# A nanobody against a YciI family protein

The target is a YciI family protein from Hyphomicrobiales.

Target sequence: MLFAVLLQDDPERLHLREGHRDEHLAYVAAQGGRIIAVGALRPQPEDEPQGALWLVHADTKEAAQALVEGDPFFKLGLRRSVYIFHWRKGVWSEPFARCMSTIDGETNT

Starting nanobody, numbered sequentially along the chain: QVQLQESGGGLVQAGGSLRLSCAASGSDISKKLVGWYRQAPGKQREFVAISTKTITRYAGSVKGRFTISRDNAKNTVYLQMNSLEPEDTAVYYCNVLHDDEFYWGQGTQVTVSA

The two are predicted to dock like this:
């Protein structure tokens, strides 16, 4: 199942991103495609990140929560809040639909 | 454009060793996140080893037997695999994180016979 994860950072702890970026990236890379995409959220391109949006492939919402809680940024207390939503296909562009079919193909092998 | 080429796979008896190589072009991998992954028939692809500038991480099933390393002069990452077991049989892939995007090689087959 697909989940959207909205993460809000604690403004008092943003310095944790710089000191622990490698640990965070290593964690994400180790998930073997369970974390489909991660992106930092900013009001404007030049602003500091204030949170993140993840697209996650998990069997349950609890499994998606566990992926979030395993992240060094979560363990260090960077995230003030985490919201997890089931994300269902609405209308996808053709390039995005092809990308998602490749991910499903991997899970079927 | 970033390209990765794995080599060094083959057939080996249980208890043996292999070293996989992953030559990169189009990206200087010396300080970037690189990794090794494997996929056995009928199974999901799993991480094997990951190296960043500051961190090395192994899957529990290979810790103590496998070692990821780099040769920056050759822009190449290696996976030294010792004490191989039949359950290590898989296609092995390398990747690199370049400009916030993962690039993957084509894979190299490792077969461990009893």
């Amino acid at each position: 199942m697909l989940f959207a994860v909205l993460l809000q950072d604690d403004p008092e702890r943003l310095h944790l991103r710089e000191g622990h970026r490698d640990e965070h990236l290593a964690y994400v890379a180790a998930q073997g495609g369970r974390i489909i995409a991660v992106g930092a959220l900013r009001p404007q391109p030049e602003d500091e990140p204030q949170g993140a949006l993840w697209l996650v492939h998990a069997d349950t919402k609890e499994a998606a929560q566990a992926l979030v809680e395993g992240d060094p940024f979560f363990k260090l207390g960077l995230r003030r809040s985490v919201y997890i939503f089931h994300w269902r296909k609405g209308v996808w562009s053709e390039p995005f639909a092809r990308c998602m079919s490749t991910i499903d193909g991997e899970t079927n092998t | 454009q970033v390209q990765l080429q794995e080599s060094g796979g083959g057939l080996v008896q249980a208890g043996g060793s292999l070293r996989l190589s992953c030559a990169a072009s189009g990206s200087d991998i010396s300080k970037k996140l690189v990794g090794w992954y494997r996929q056995a028939p009928g199974k999901q692809r799993e991480f094997v080893a990951i190296s960043t500038k500051t961190i090395t991480r192994y899957a529990g099933s290979v810790k103590g037997r496998f070692t990821i390393s780099r040769d920056n002069a050759k822009n190449t990452v290696y996976l030294q695999m010792n004490s191989l077991e039949p359950e290590d049989t898989a296609v092995y892939y390398c990747n690199v994180l370049h400009d916030d995007e993962f690039y993957w090689g084509q894979g190299t087959q490792v077969t461990v016979s009893a």

All structures and binding effects here are computed from a model's assessment of the interface, and none is measured.

## The CDR2 edge and the hydrophobic patch

Trial 1 makes the swaps R57Y and H98K. The nanobody's Arg57, in CDR2, only grazes the target's Ala26, Tyr27 and Ala30, and His98 in CDR3 has no lasting contact. The pair is predicted to be neutral, so the starting design remains the parent sequence. Tyr57 rests on Ala30, while Lys98 stays clear of the target. There appears to be room for a ring at 57, though no evident gain from it.

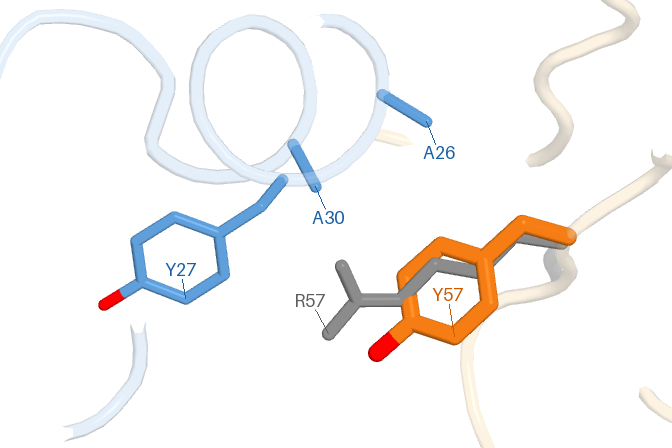
R57Y near the target's Ala26, Tyr27 and Ala30, with the old side chain gray, the new one orange and target residues blue, as in every close-up. Here and below, any dashes link polar atoms that lie close in one sampled model; the text goes by what most predictions agree on, which may be fewer bonds.

Trial 2 combines I55K and L97M. Ile55 in CDR2 lies against the target's Asp22 and Glu23, and Leu97 in CDR3 against its Leu25. The modelled interaction gets much weaker. The variant has no reliable placement, so its contacts cannot be read. Lysine might seem to suit the acidic neighbors, but compact nonpolar packing may matter more here; the methionine could equally be responsible.

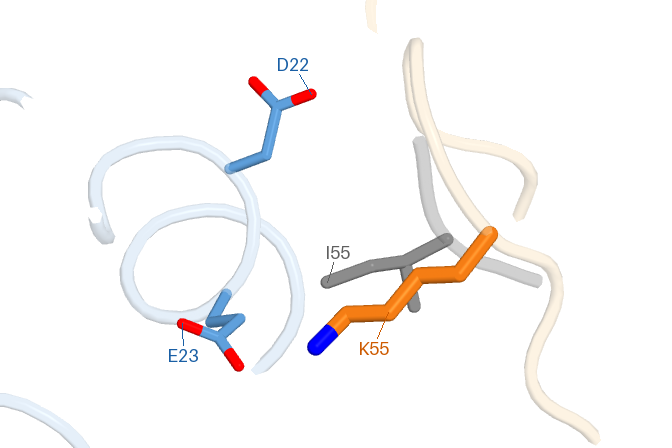
I55K by the target's Asp22 and Glu23, with the variant overlaid on the parent's pose.

Trial 3 introduces L33I and R57F. Leu33 in CDR1 covers the target's Leu25 and Ala29, while Arg57 brushes the interface edge. These swaps are expected to hurt badly, and the model cannot settle on a pose. Isoleucine branches closer to the backbone than leucine and may fit the patch less well, but its effect cannot be separated from that of Phe57.

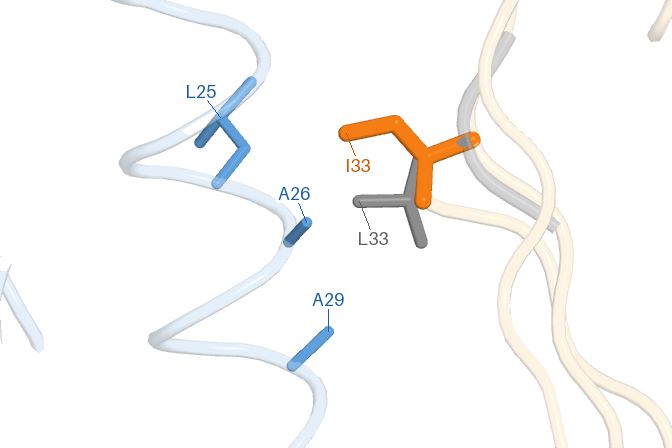
L33I beside the target's Leu25, Ala26 and Ala29, superimposed on the parent's pose.

In trial 4, I55P replaces the side chain against the target's Asp22 and Glu23, and F102L replaces a CDR3 ring that just reaches Ala29. By the model, this variant is far less likely to bind. Its position is uncertain. Proline removes a backbone NH and restricts the chain, which could distort CDR2, and losing the ring may also matter.

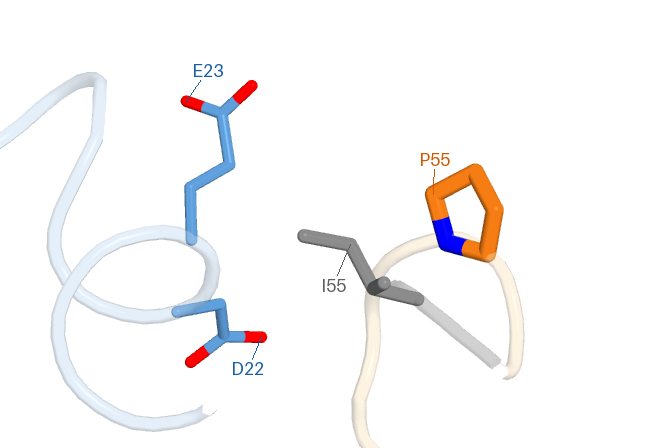
I55P with the target's Asp22 and Glu23, shown in the parent's pose.

Trial 5 pairs L33F with I50A. Leu33 meets the target's Leu25 and Ala29, and Ile50 in CDR2 spans Ala26, Ala29 and Ala30. The prediction is strongly deleterious, with no dependable pose. Target alanines offer a low, nonpolar surface that the binder must reach out to cover. Ala50 probably leaves a gap that a ring at 33 cannot make up for.

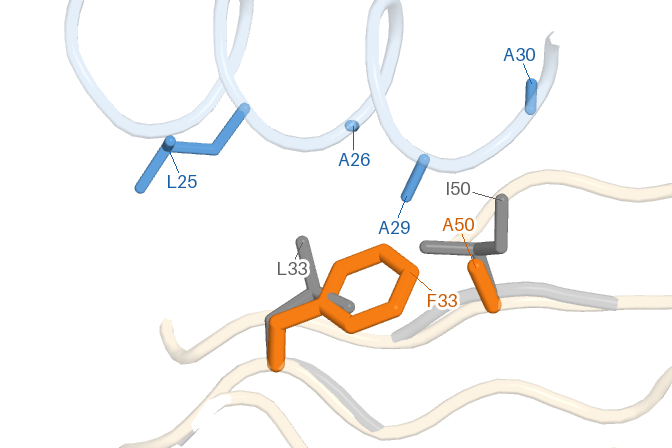
L33F and I50A facing the target's Leu25, Ala26, Ala29 and Ala30, laid over the parent's pose.

Trial 6 tests I55V and R57F, changing the residue against the target's Asp22 and Glu23 and the one skimming Ala26, Tyr27 and Ala30. The modelled interaction weakens sharply. No convincing complex emerges to explain why. Phe57 is shared with trial 3, which casts suspicion on it, although the similar tyrosine is tolerated in trial 1.

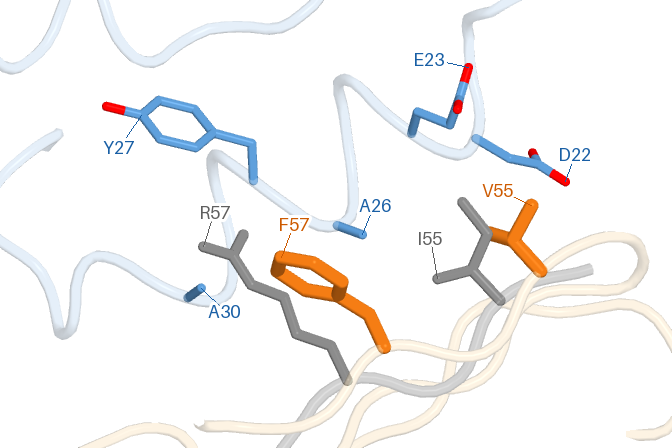
I55V and R57F with the target's Asp22, Glu23, Ala26, Tyr27 and Ala30.

Trial 7 makes L33M and I50N, again changing the side chains over the target's Leu25 and its neighboring alanines. This is expected to hurt, and the pose becomes uncertain. Asparagine brings a polar amide to methyl groups that cannot hydrogen-bond with it, a plausible cost, while methionine is more flexible than the leucine it replaces.

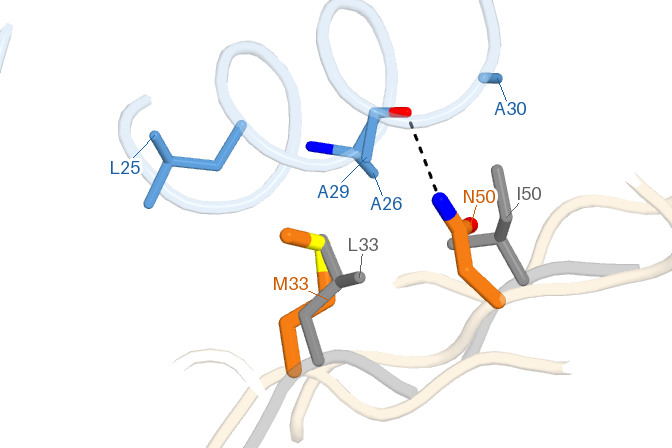
I50N and L33M near the target's Leu25, Ala26, Ala29 and Ala30.

## Around the target's Asp22 and Leu25

Trial 8 brings together K53T and L97V. Lys53 in CDR2 has only a glancing contact with the target's Asp22, and Leu97 leans on Leu25. The variant is less likely to bind, by the model, which gives it no firm placement. Valine may be too short to reach Leu25, and removing a positive charge near Asp22 could add to the loss.

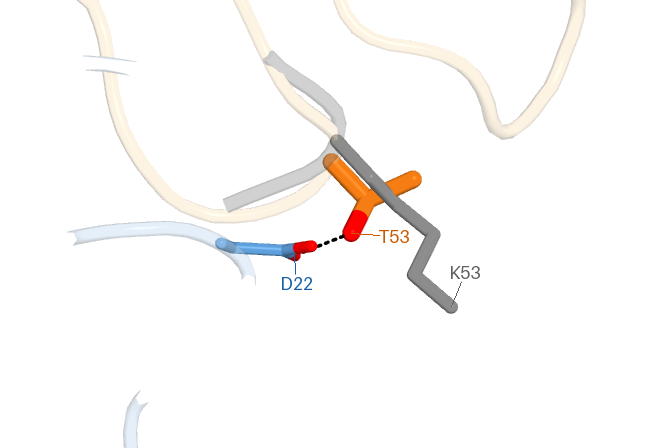
K53T beside the target's Asp22.

Trial 9 applies I55N and L97I to the residues that touch the target's Asp22 and Glu23, and Leu25, respectively. The swaps are predicted to be highly deleterious. With no trustworthy pose, the cause remains a guess: Asn55 gives up nonpolar surface, and Ile97 keeps leucine's size but changes its shape.

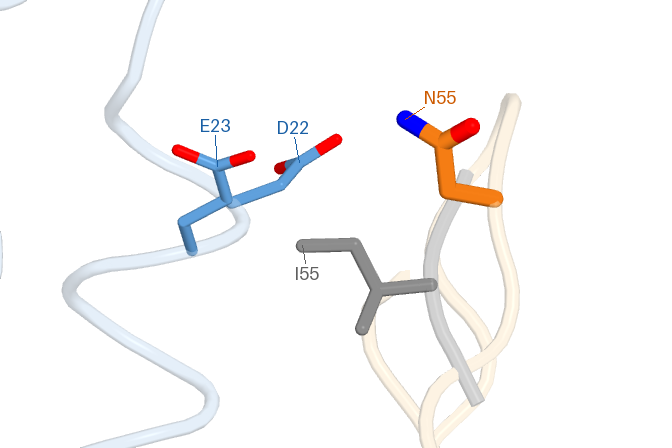
I55N next to the target's Asp22 and Glu23.

Trial 10 consists of T54K and R57N. Thr54 in CDR2 hydrogen-bonds to the target's Asp22 through both backbone and side chain, whereas Arg57 is only lightly engaged. A large drop in binding is predicted, and the model finds no clear pose. Lysine offers a complementary charge, but its long chain is unlikely to reproduce the close geometry of threonine's hydroxyl. Asn57 may contribute too.

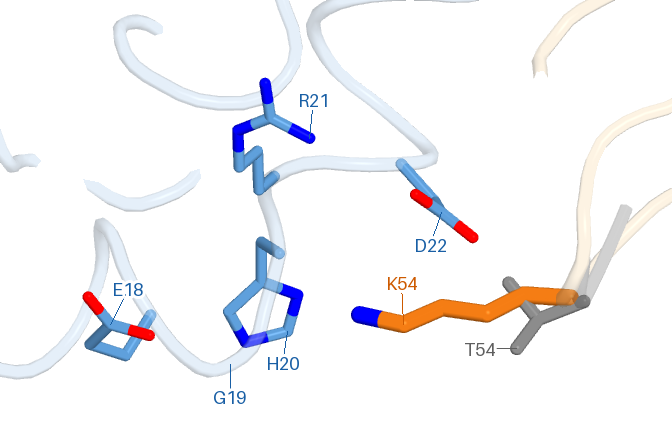
T54K near the target's Glu18, Gly19, His20, Arg21 and Asp22, overlaid on the parent's pose.

Trial 11 pairs I55V with R57L. Ile55 sits against the target's Asp22 and Glu23, and Arg57 grazes Ala26, Tyr27 and Ala30. The modelled interaction gets stronger, and this variant becomes the parent sequence. Val55 keeps isoleucine's contacts, and Leu57 settles on Ala26, plausibly a better partner for a methyl group than charged arginine. Trial 6 differs only in having Phe57, so leucine is clearly preferred to phenylalanine in this setting. Whether Val55 helps or is merely tolerated is unresolved.

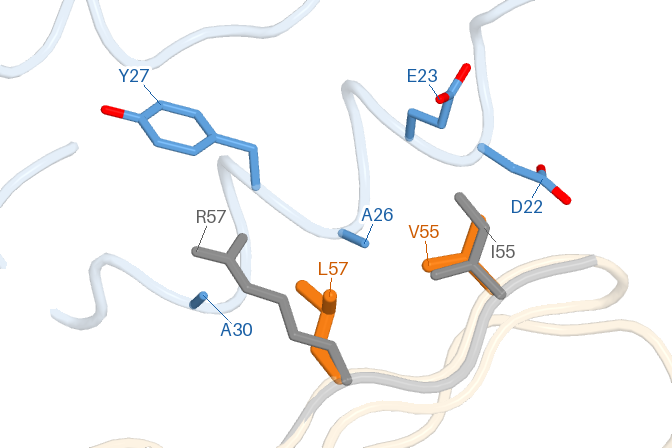
I55V and R57L alongside the target's Asp22, Glu23, Ala26, Tyr27 and Ala30.

Trial 12 adds L33V and T54H to the new parent. Leu33 covers the target's Leu25 and Ala29, and Thr54 hydrogen-bonds to Asp22. Together they are expected to hurt severely. The placement is unreliable, but both swaps have a plausible cost: valine has less reach, and histidine puts a bulky ring where a small hydroxyl fits.

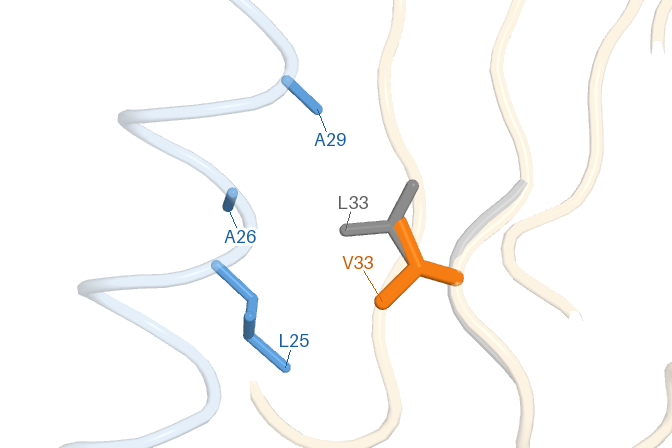
L33V by the target's Leu25, Ala26 and Ala29, superimposed on the parent's pose.

Trial 13 tries T54N and L97W, replacing a hydrogen-bond partner of the target's Asp22 and a nonpolar neighbor of Leu25. The model rates binding as much less likely and yields no well-defined complex. Asparagine can still donate hydrogen bonds, though with different geometry, and tryptophan may crowd Leu25. Either could account for the result.

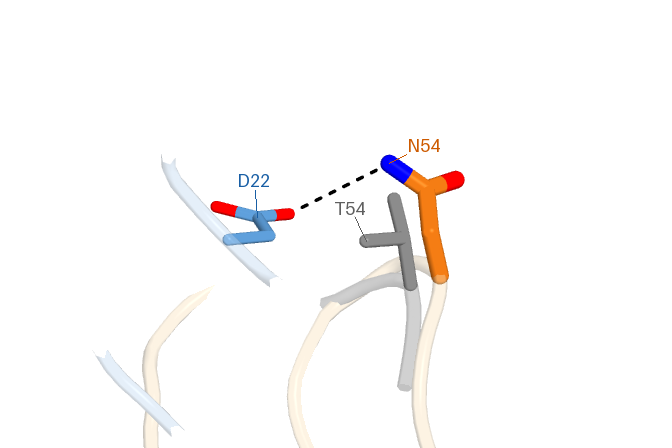
T54N beside the target's Asp22.

## The CDR3 loop and the helix-facing residues

Trial 14 makes H98E and D100G in CDR3. Neither old residue holds a steady target contact in the parent sequence, although Asp100 forms a salt bridge with the target's Arg21 in the starting model. The pair is predicted to be beneficial and is carried forward. Glu98 and Gly100 make no persistent contact either, so contacts do not explain the gain. Glycine might let the loop turn more comfortably, but neither swap is tested alone.

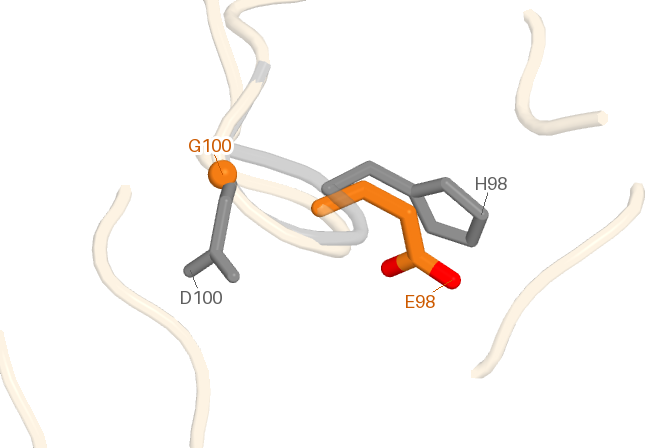
D100G and H98E, with no target residue near enough to be drawn.

Trial 15 combines V55P and L97M. Val55 lies against the target's Asp22 and Glu23, and Leu97 against Leu25. The modelled interaction becomes far weaker, and the pose is no longer dependable. Each new residue has appeared in an earlier unfavorable pair. Proline could again be disturbing the backbone beside Thr54, or methionine may fit Leu25 poorly.

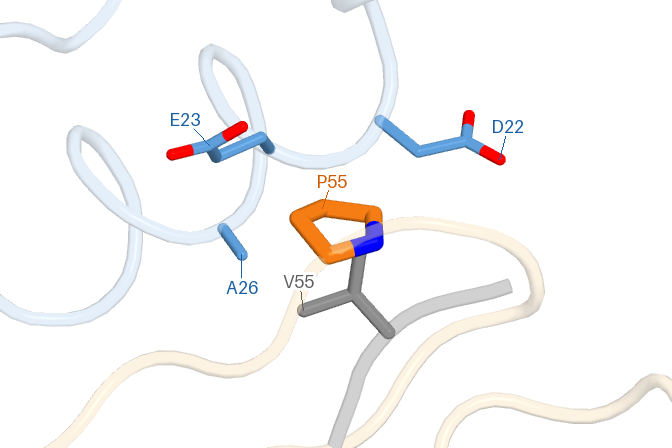
V55P near the target's Asp22, Glu23 and Ala26.

In trial 16, L33M changes the side chain over the target's Leu25 and Ala29, and T54I changes a hydrogen-bond donor to Asp22. The result is predicted to be strongly deleterious, with no settled pose. Isoleucine retains threonine's branching but lacks its hydroxyl, so it cannot make the side-chain bond. Met33 may share the blame.

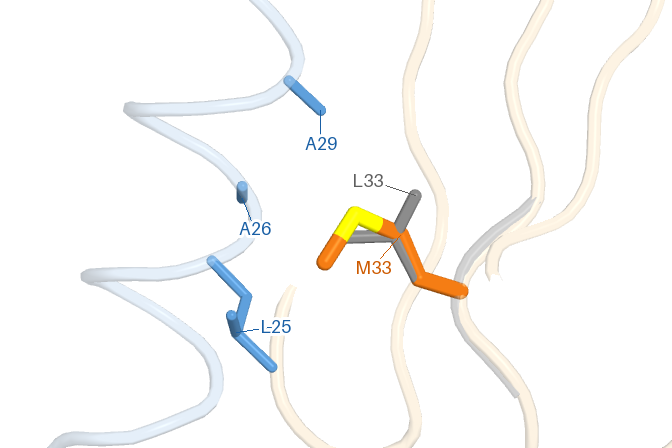
L33M with the target's Leu25, Ala26 and Ala29, laid over the parent's pose.

Trial 17 introduces E101V and F102Y in CDR3. Glu101 has no steady contact, while Phe102 now rests on the target's Ala29. The swaps are expected to help, and both join the parent sequence. Tyr102 keeps the Ala29 contact, and Val101 remains off the target. The contacts give no clear reason for the gain; a more polar ring edge or one less negative charge in the loop might contribute.

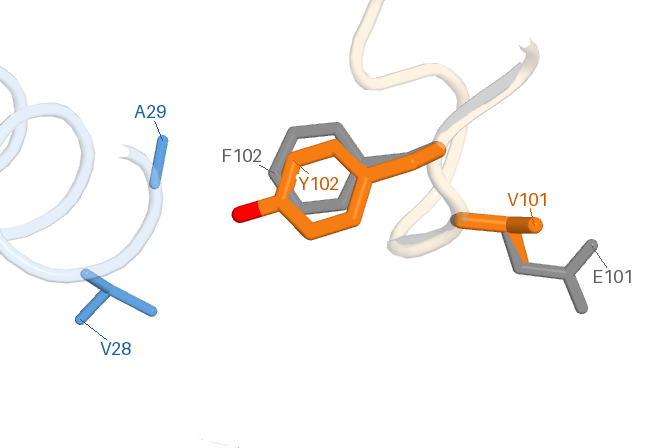
F102Y and E101V near the target's Val28 and Ala29.

## CDR1 and its neighbors

Trial 18 pairs L33I with T54N. Leu33 touches the target's Leu25 and Ala29, and Thr54 bonds to Asp22. By the model, the variant is much less likely to bind. This time the contacts can be read: Asn54 preserves the backbone and side-chain hydrogen bonds, while Ile33 keeps Leu25 but loses Ala29. That points toward poorer packing at 33, though asparagine's bonds may also be less favorable than threonine's.

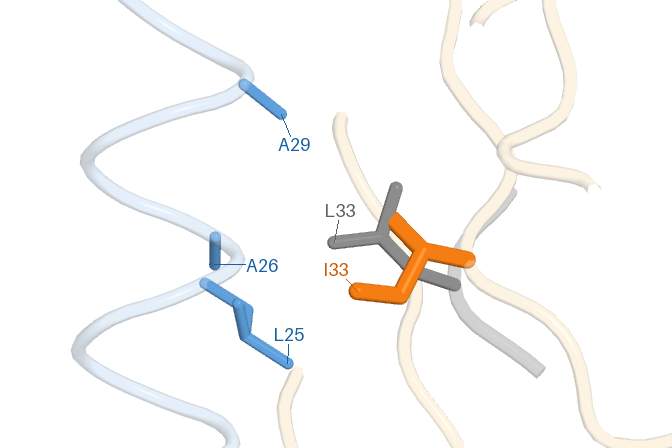
L33I beside the target's Leu25, Ala26 and Ala29.

Trial 19 makes D28T and K31G in CDR1, where neither Asp28 nor Lys31 has a lasting target contact. The modelled interaction is essentially unchanged, and the parent sequence stands. Thr28 and Gly31 also stay off the target, consistent with these positions lying outside the binding surface.

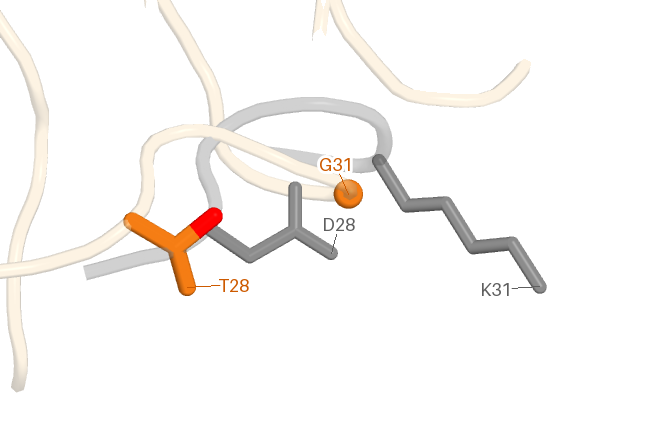
D28T and K31G, with no target residue close enough to show.

## The resulting interface

The best design overall is the one from trial 17, carrying I55V, R57L, H98E, D100G, E101V and F102Y. It is predicted to bind far better than the start, with moderate confidence in the modelled interface.

Final sequence: QVQLQESGGGLVQAGGSLRLSCAASGSDISKKLVGWYRQAPGKQREFVAISTKTVTLYAGSVKGRFTISRDNAKNTVYLQMNSLEPEDTAVYYCNVLEDGVYYWGQGTQVTVSA

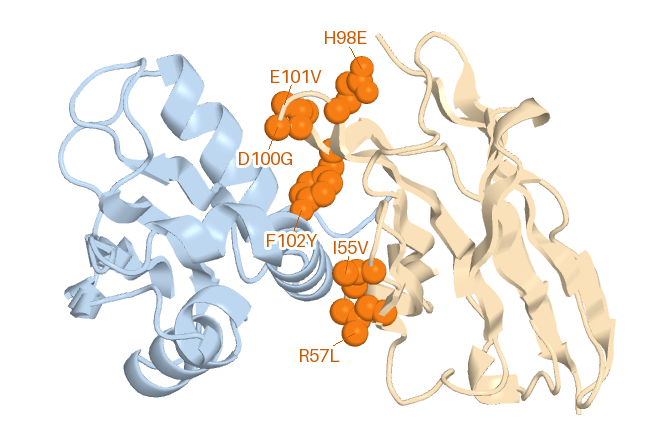
The whole final complex, with the target pale blue, the nanobody pale orange and the side chains changed from the start as orange spheres.

The predictions favor a binder that covers the target's helical face from Asp22 to Ala30. At the acidic end, the nanobody's Thr52 and Thr54 supply small hydrogen-bond donors for Asp22, with compact, nonpolar Val55 against Asp22 and Glu23. Further along, Leu33 covers Leu25 and Ala29, and Ile50 spans Ala26, Ala29 and Ala30. The ring of Tyr102 rests on Ala29, framework Phe47 rests on Ala30, and framework Tyr37 hydrogen-bonds to the backbone of Ala29. Positions 37, 47 and 52 are never varied, so their roles are inferred from contacts alone.

Leucine is also the favored choice at binder positions 57 and 97, although neither is among the final model's steady contacts. The nearby CDR3 positions 98, 100 and 101 are worth varying even though they stay off the target.

Because every trial changes a pair of residues, the cautions are provisional. The predictions argue against replacing Leu33, Thr54 or Leu97, even with similar residues, and against shrinking Ile50 or making it polar. They also disfavor lysine, asparagine or proline at 55 and phenylalanine at 57. On this surface, they favor closely fitted aliphatic side chains and short hydrogen-bond donors over added lysines aimed at the target's acids.